# Nanobody replacements against a Xanthomonadaceae N-acetyltransferase domain-containing protein

Target sequence: MSPLIETDRLHLRLLRDDDVDAAGMLALLNEPGFHEFIADRGVRTLEQARDYIHKGPFVSYAANGFGMYVIERREDGAWMGNAGLVRRNGLVHVDIGYALLGDFVGQGYALEAARGVVKHAREVLGIATLCAIVSKGNARSVCLLEKLGFVADGVTRLPGEEEDVLLFLLEKA

Starting nanobody (VHH): QVQLVESGGGLVQAGGSLRLSCAASGFTLSVGIVYWYRQAPGKEREWVAAIILKTNITEYADSVKGRFTISRDNAKNTVYLQMNSLKPEDTAVYYCYVYRSHRYWGQGTQVTVSA

Predicted complex (target, then binder):
Amino acid sequence: MSPLIETDRLHLRLLRDDDVDAAGMLALLNEPGFHEFIADRGVRTLEQARDYIHKGPFVSYAANGFGMYVIERREDGAWMGNAGLVRRNGLVHVDIGYALLGDFVGQGYALEAARGVVKHAREVLGIATLCAIVSKGNARSVCLLEKLGFVADGVTRLPGEEEDVLLFLLEKA
Amino acid sequence: QVQLVESGGGLVQAGGSLRLSCAASGFTLSVGIVYWYRQAPGKEREWVAAIILKTNITEYADSVKGRFTISRDNAKNTVYLQMNSLKPEDTAVYYCYVYRSHRYWGQGTQVTVSA
């Protein structure tokens, strides 16, 4: 038995089928930064947020044994956002993802969560290579990936998408 | 058709142990997520424990950490909740919940812990 992921300030955990996580997810999916750099998923109600949790993270947990996790601050239990691992059509490697509620941006939390995710992927899941995709113009995310040791690997375009994204790789150290 | 049947509940004195079972029929518990929830009289249903079946990664609520253990037996298509060092506040109906494309709940099994 082990906790999923713990860091100095953070605990990362599975999403649950309850109102707390539905409310957190609803808020996260409607952050202006989420819409700008990721997507507008069209989720506007608690019921839609629960459906999103089932069809995204829960499907991934069941199929892959990993997915996006809740970031909680250990000090006060604050629901801060998501970080985790995604298997995408069109990418060879497992993709790292992270997003924070706006109140938590710019304080090193995303980097801390992402470091915990990288460690978990290697030590628990046995994943040797990770990738990341980043919207052009998302300098904050590029900086974070570089601090994690990711190396730029050109540009790619996901199936069905019209715009290129930046591709980064993290090889086994 | 997927069905979940909980069993193993009952009356036990504080400090005692029980093992709950969640037996699945209509699918194989080789992939999916299994959660244990409980609901005490007059309270909201609360999460207790989880297991990701593909990896056997487990999580526990703080109130049960170190006392409860979730496990599985693939040959019996069953997930277990071993409950040790039981306290009166553990008294509740315990439900297993499985997610596989849809959500499935068992009917629940009563656990009563007397002082």
């Amino acid at each position: 038995m082990s906790p999923l992921i713990e860091t100095d300030r953070l605990h990362l955990r599975l999403l649950r089928d309850d109102d707390v996580d539905a409310a957190g997810m609803l808020a996260l999916l409607n952050e202006p930064g989420f819409h700008e750099f990721i997507a507008d998923r069209g989720v506007r109600t608690l019921e839609q947020a629960r459906d999103y949790i089932h069809k995204g993270p829960f499907v991934s947990y069941a199929a892959n044994g990993f997915g996006m996790y809740v970031i909680e601050r250990r000090e006060d239990g604050a629901w801060m956002g998501n970080a985790g691992l995604v298997r995408r059509n069109g990418l060879v490697h497992v993709d790292i993802g992270y997003a924070l509620l706006g109140d938590f941006v710019g304080q090193g939390y995303a980097l801390e969560a992402a470091r915990g995710v990288v460690k978990h992927a290697r030590e628990v899941l046995g994943i040797a290579t990770l990738c990341a995709i980043v919207s052009k113009g998302n300098a904050r995310s590029v900086c974070l990936l570089e601090k994690l040791g990711f190396v730029a690997d050109g540009v790619t375009r996901l199936p069905g998408e019209e715009e290129d994204v930046l591709l980064f790789l993290l090889e086994k150290a | 058709q997927v069905q979940l049947v909980e069993s193993g509940g009952g009356l036990v004195q504080a400090g005692g142990s029980l093992r709950l079972s969640c037996a699945a029929s209509g699918f194989t518990l080789s992939v999916g997520i299994v959660y244990w929830y409980r609901q005490a009289p007059g309270k909201e249903r609360e999460w207790v424990a989880a297991i990701i079946l593909k990896t056997n990664i487990t999580e526990y609520a703080d109130s049960v950490k170190g006392r409860f253990t979730i496990s599985r037996d693939n040959a019996k298509n069953t997930v277990y909740l071993q409950m040790n060092s039981l306290k009166p506040e553990d008294t509740a109906v315990y439900y297993c919940y499985v997610y596989r494309s849809h959500r499935y709940w068992g009917q629940g099994t009563q656990v009563t812990v007397s002082a």

The site spans the target's R13–D17 strand and loop, a helix carrying H54, F58 and Y61, and the following loop at G65, with L4 and V124 also in reach. Numbering is sequential along each chain, not by an antibody scheme. All structures and binding outcomes here are computed predictions, with no measurements behind them.

Each round starts from the baseline, the best design so far, and is compared with it. Replacements are always in the binder.

## Round 1: V31→T/T55→N

V31 in CDR1 grazes target A62, and T55 in CDR2 rests against target G65. Here's my read on V31→T/T55→N: probably a gain in predicted affinity. Both replacements enter the baseline.

T31 still only grazes A62, while N55 adds a hydrogen bond to the G65 backbone. Binder I52 picks up target Y61, though binder K54 and R103 each lose a hydrogen bond. The new bond may explain the gain, but neither replacement is tested alone.

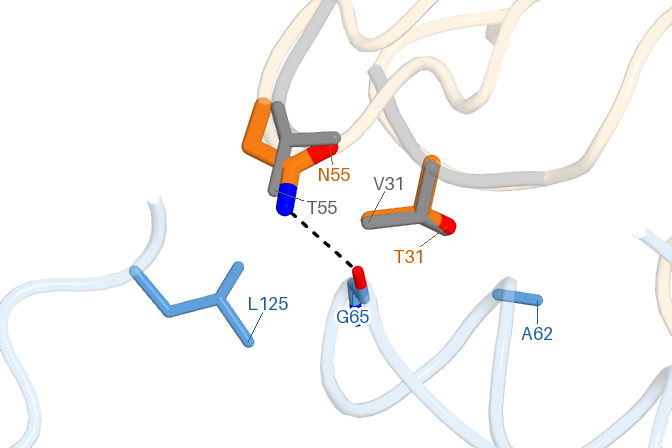
T55→N/V31→T near target A62, G65 and L125, with old side chains gray, new ones orange and target residues blue. In every panel, a dashed line is a polar contact in that particular model; the text follows the consensus of the predictions, so the two can differ.

## Round 2: I57→V/Y99→Q

I57 in CDR2 touches target V124. Y99 in CDR3 lies against target H54 and F58 and hydrogen-bonds to the H54 backbone. The variant's predicted grip loosens sharply.

No reliable binding pose emerges. Losing the ring against the helix is a plausible cause, though shortening I57 may contribute.

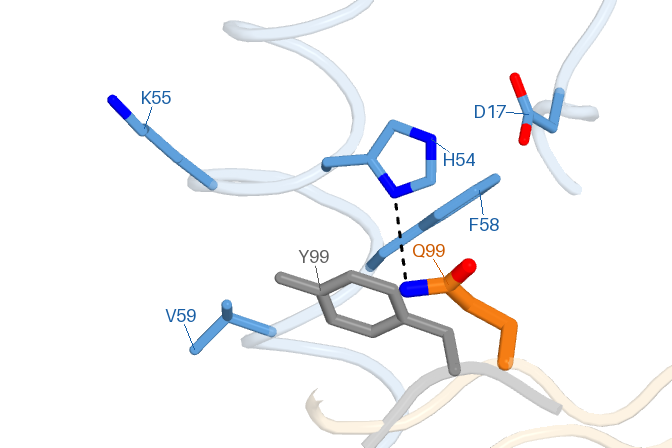
Y99→Q beside target H54, F58 and V59.

## Round 3: Y97→F

Y97 in CDR3 contacts target D17 and F58, hydrogen-bonding to D17. All told, the Y97→F variant is predicted to bind more weakly.

F97 keeps F58 but loses D17. Only the hydroxyl is removed, which suggests that its bond to the carboxylate matters.

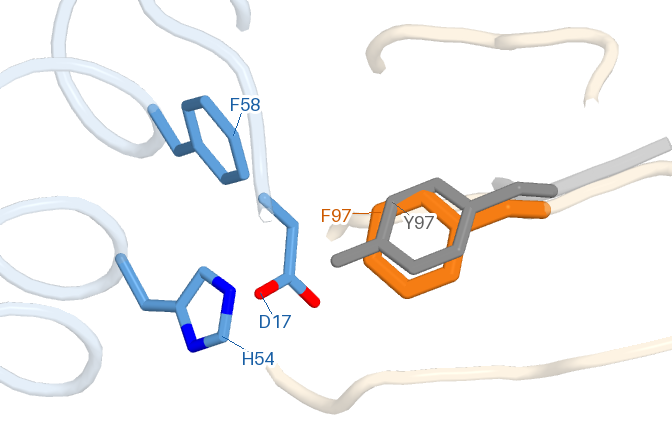
Y97→F with target D17, H54 and F58.

## Round 4: K54→L/E59→I/Y99→L

In CDR2, K54 meets target A63 and N64, while E59 touches target L4, R13 and L14 and bonds to the L14 backbone. Y99 sits against target H54 and F58. My read on this trio: probably a large loss in predicted affinity.

The variant cannot be placed confidently. Two charges and an aromatic ring disappear together, so the cause stays open.

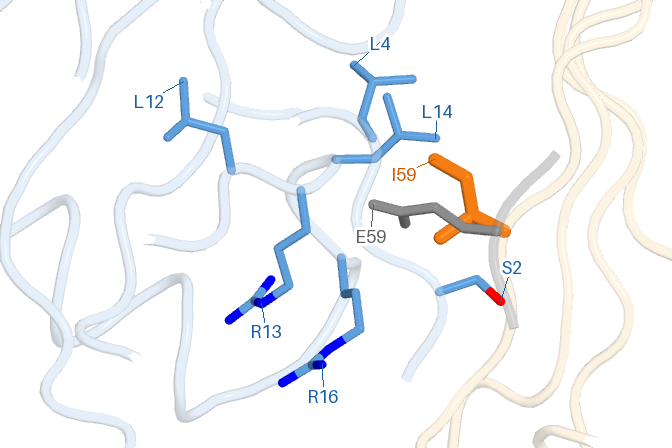
E59→I near target L4, R13 and L14.

## Round 5: K54→D/Y97→H/Y99→R

K54 borders target A63 and N64, Y97 bonds to target D17, and both tyrosines touch target F58. The modelled grip becomes far looser.

There is no trustworthy pose to inspect. Removing both tyrosines probably disrupts packing around F58, and the charge reversal may add to the cost.

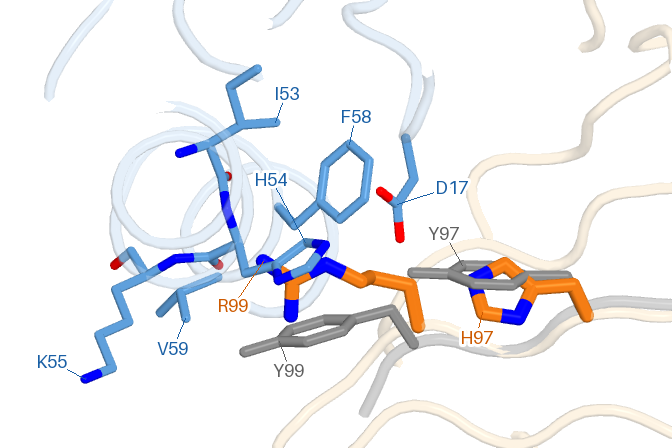
Y99→R/Y97→H laid onto the baseline pose, near target D17, H54 and F58.

## Round 6: A50→L/N55→R

A50 in CDR2 just reaches target L14, and N55 bonds to the target's G65 backbone. Overall, this variant is expected to bind much more weakly.

Its placement is uncertain. Both side chains grow, so crowding is possible, as is loss of the asparagine's hydrogen bond.

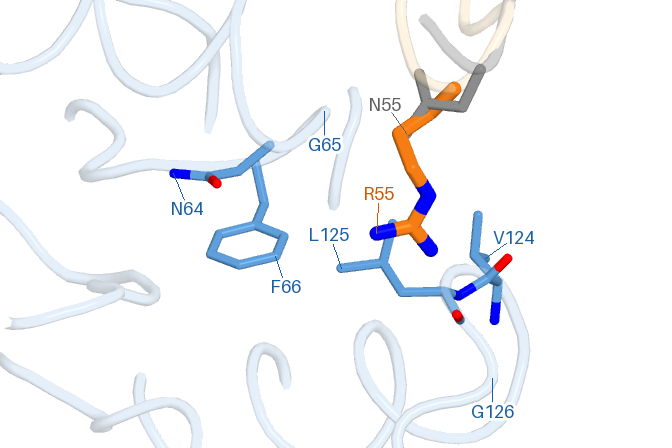
N55→R laid onto the baseline pose, near target N64, G65 and L125.

## Round 7: I52→P

I52 in CDR2 nestles among target L14, Y61 and G65. I read I52→P as a likely steep drop in computed affinity.

No dependable complex results. Proline restricts the backbone and lacks an amide hydrogen, so it may distort CDR2 as well as sacrifice hydrophobic contact.

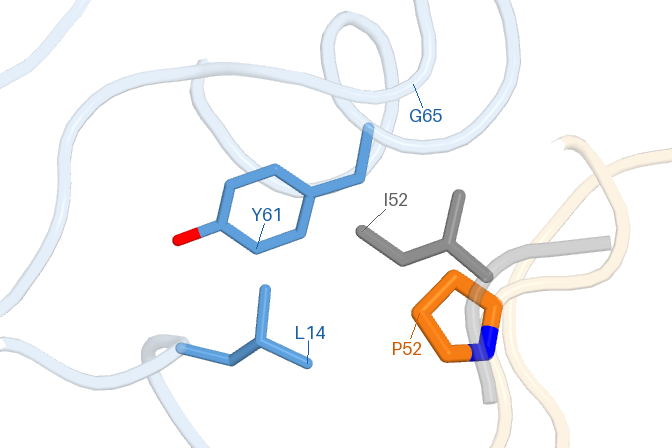
I52→P among target L14, Y61 and G65.

## Round 8: I57→Y

I57 makes a hydrophobic contact with target V124. With tyrosine there, the predicted grip slackens greatly.

The pose is unresolved. The ring may be too bulky, and since the smaller valine also appears in a losing variant, the spot may favor isoleucine's particular shape.

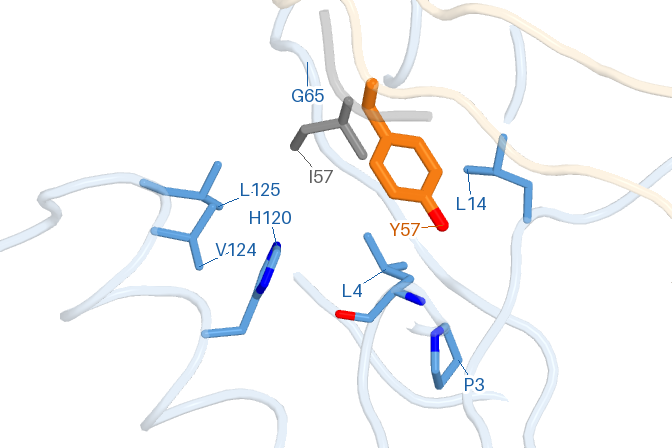
I57→Y near target L4, H120 and V124.

## Round 9: E59→D/R103→S

E59 lies along target L4, R13 and L14. R103 in CDR3 forms a salt bridge with target D17 and touches target H54. All told, the variant is predicted to bind about as before, and the baseline stays.

D59 keeps only L14, including the backbone bond, and S103 loses the salt bridge. Meanwhile, binder I33 reaches target F58 and framework Y37 bonds to the D17 backbone, perhaps offsetting those losses.

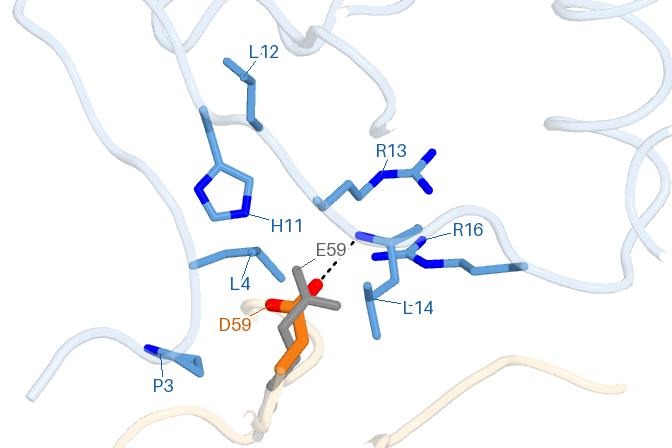
E59→D beside target L4, R13 and L14.

## Round 10: R100→K

R100 in CDR3 has no lasting contact with the target. Here's my read on R100→K: probably higher predicted affinity. It joins the baseline.

K100 makes no steady contact either, though binder I33 now meets target F58. The effect may be indirect, and the contacts do not establish its cause.

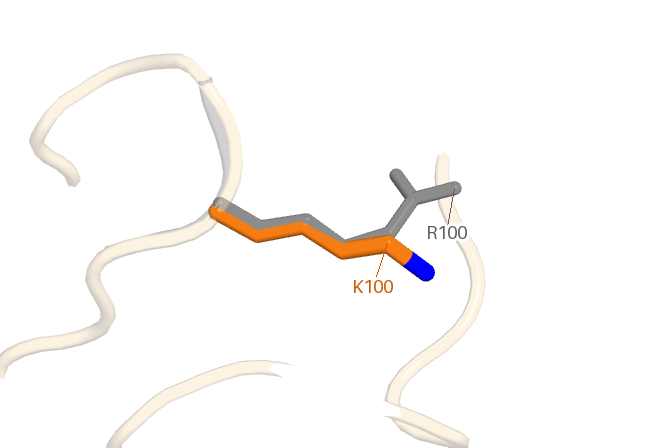
R100→K, with no target residue close enough to draw.

## Round 11: I33→L

I33 in CDR1 leans on target F58 and Y61. The modelled grip of the I33→L variant tightens, and the replacement is kept.

L33 touches the same rings, and binder Y37 gains a hydrogen bond to the target's D17 backbone. Leucine branches farther from the main chain, which may fit this aromatic patch better.

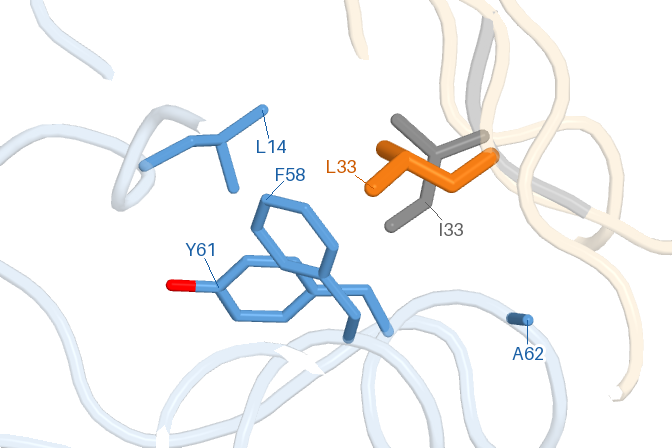
I33→L near target F58, Y61 and A62.

## Round 12: Y99→F/H102→E/R103→K

Y99 contacts target H54, F58 and V59 and bonds to the H54 backbone. H102, also in CDR3, has no stable target partner, while R103 pairs with target D17. Taken together, the replacements give stronger predicted binding, and all three carry forward.

F99 keeps the packing without the hydrogen bond, E102 remains unengaged, and K103 preserves the salt bridge. The hydroxyl at 99 looks dispensable, but the contacts neither explain the gain nor single out a replacement.

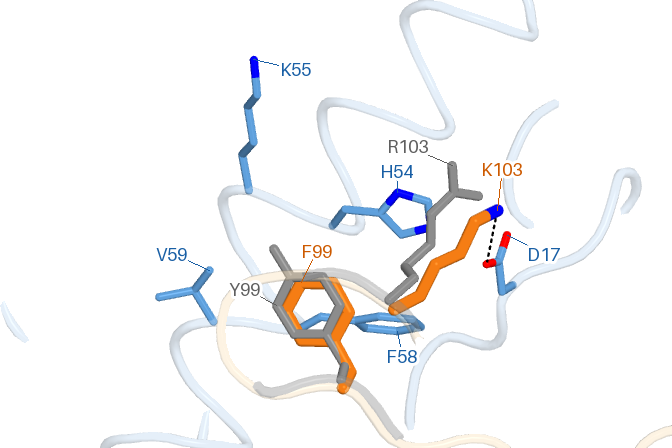
Y99→F/R103→K with target D17, H54, F58 and V59.

## Round 13: G32→I

G32 in CDR1 only brushes target A62. My read on G32→I: probably a loss in computed affinity.

I32 makes no more of A62, and contacts appear elsewhere, so the interface does not explain the loss. The loop may need glycine's backbone freedom.

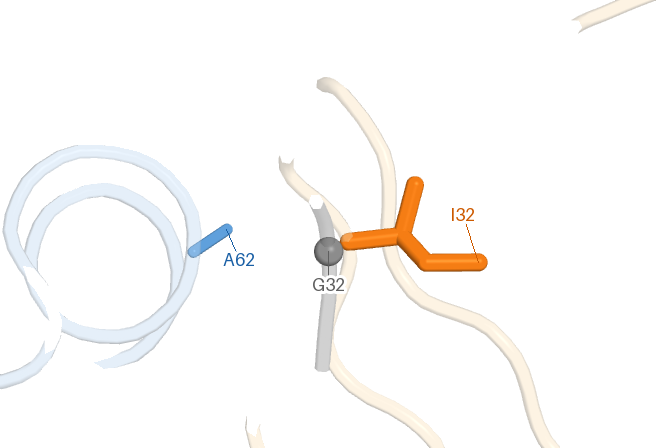
G32→I beside target A62.

## Round 14: F99→L

F99 covers target H54, F58 and V59. The F99→L variant's predicted hold on the target loosens greatly.

L99 retains F58 and V59 but loses H54. Binder Y97 also leaves target D17 and bonds to H54 instead. An aromatic ring at 99 probably both covers H54 and helps position Y97, consistent with the earlier losses in variants carrying glutamine, leucine or arginine here.

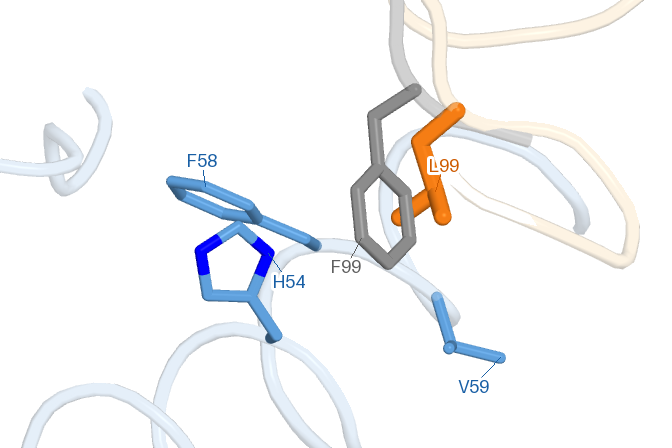
F99→L against target H54, F58 and V59.

## Round 15: Y35→K/A50→E/I52→L

Y35 in CDR1 bonds to the target's L15 backbone and touches target F58. A50 skims target L14, and I52 contacts target L14, Y61 and G65. On balance, the variant is expected to bind more weakly.

K35 keeps F58 but loses the bond, E50 settles against L14, and L52 retains its predecessor's partners. Binder Y37 loses its bond to target D17, and binder L33 trades target Y61 for A62. The missing backbone bonds may be responsible, though no replacement is isolated.

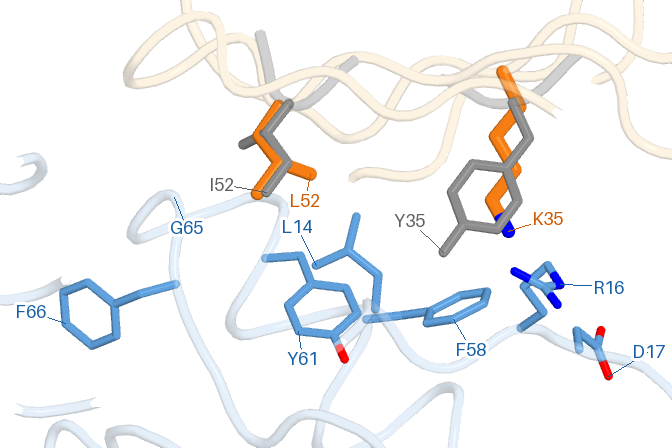
I52→L/Y35→K near target L14, F58, Y61 and G65.

## The resulting design

The best design is the baseline from round 12, carrying V31→T/I33→L/T55→N/Y99→F/R100→K/H102→E/R103→K. It is predicted to bind far better than the start, with a confidently modelled interface.

Final sequence: QVQLVESGGGLVQAGGSLRLSCAASGFTLSTGLVYWYRQAPGKEREWVAAIILKNNITEYADSVKGRFTISRDNAKNTVYLQMNSLKPEDTAVYYCYVFKSEKYWGQGTQVTVSA

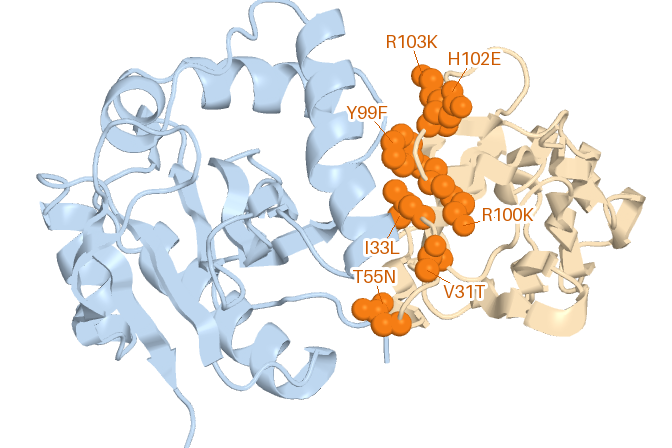
The final complex, with the target pale blue, the binder pale orange and side chains that differ from the start as orange spheres.

## What the target wants

Against the target's helix, the predictions favor an aromatic ring at binder position 99 and leucine at 33. Binder I52 and I57 extend the hydrophobic contact to target L14 and V124, while framework W47 rests on target R16.

Polar contacts complete the interface. Binder Y35, Y37, N55 and E59 bond to the target backbone, and target D17 takes a hydrogen bond from Y97 and a salt bridge from K103. That bridge may be negotiable, since E59→D/R103→S leaves predicted binding about level.

The predictions argue against a non-aromatic residue at binder position 99, losing the hydroxyl at 97, proline at 52, tyrosine at 57 and isoleucine at 32.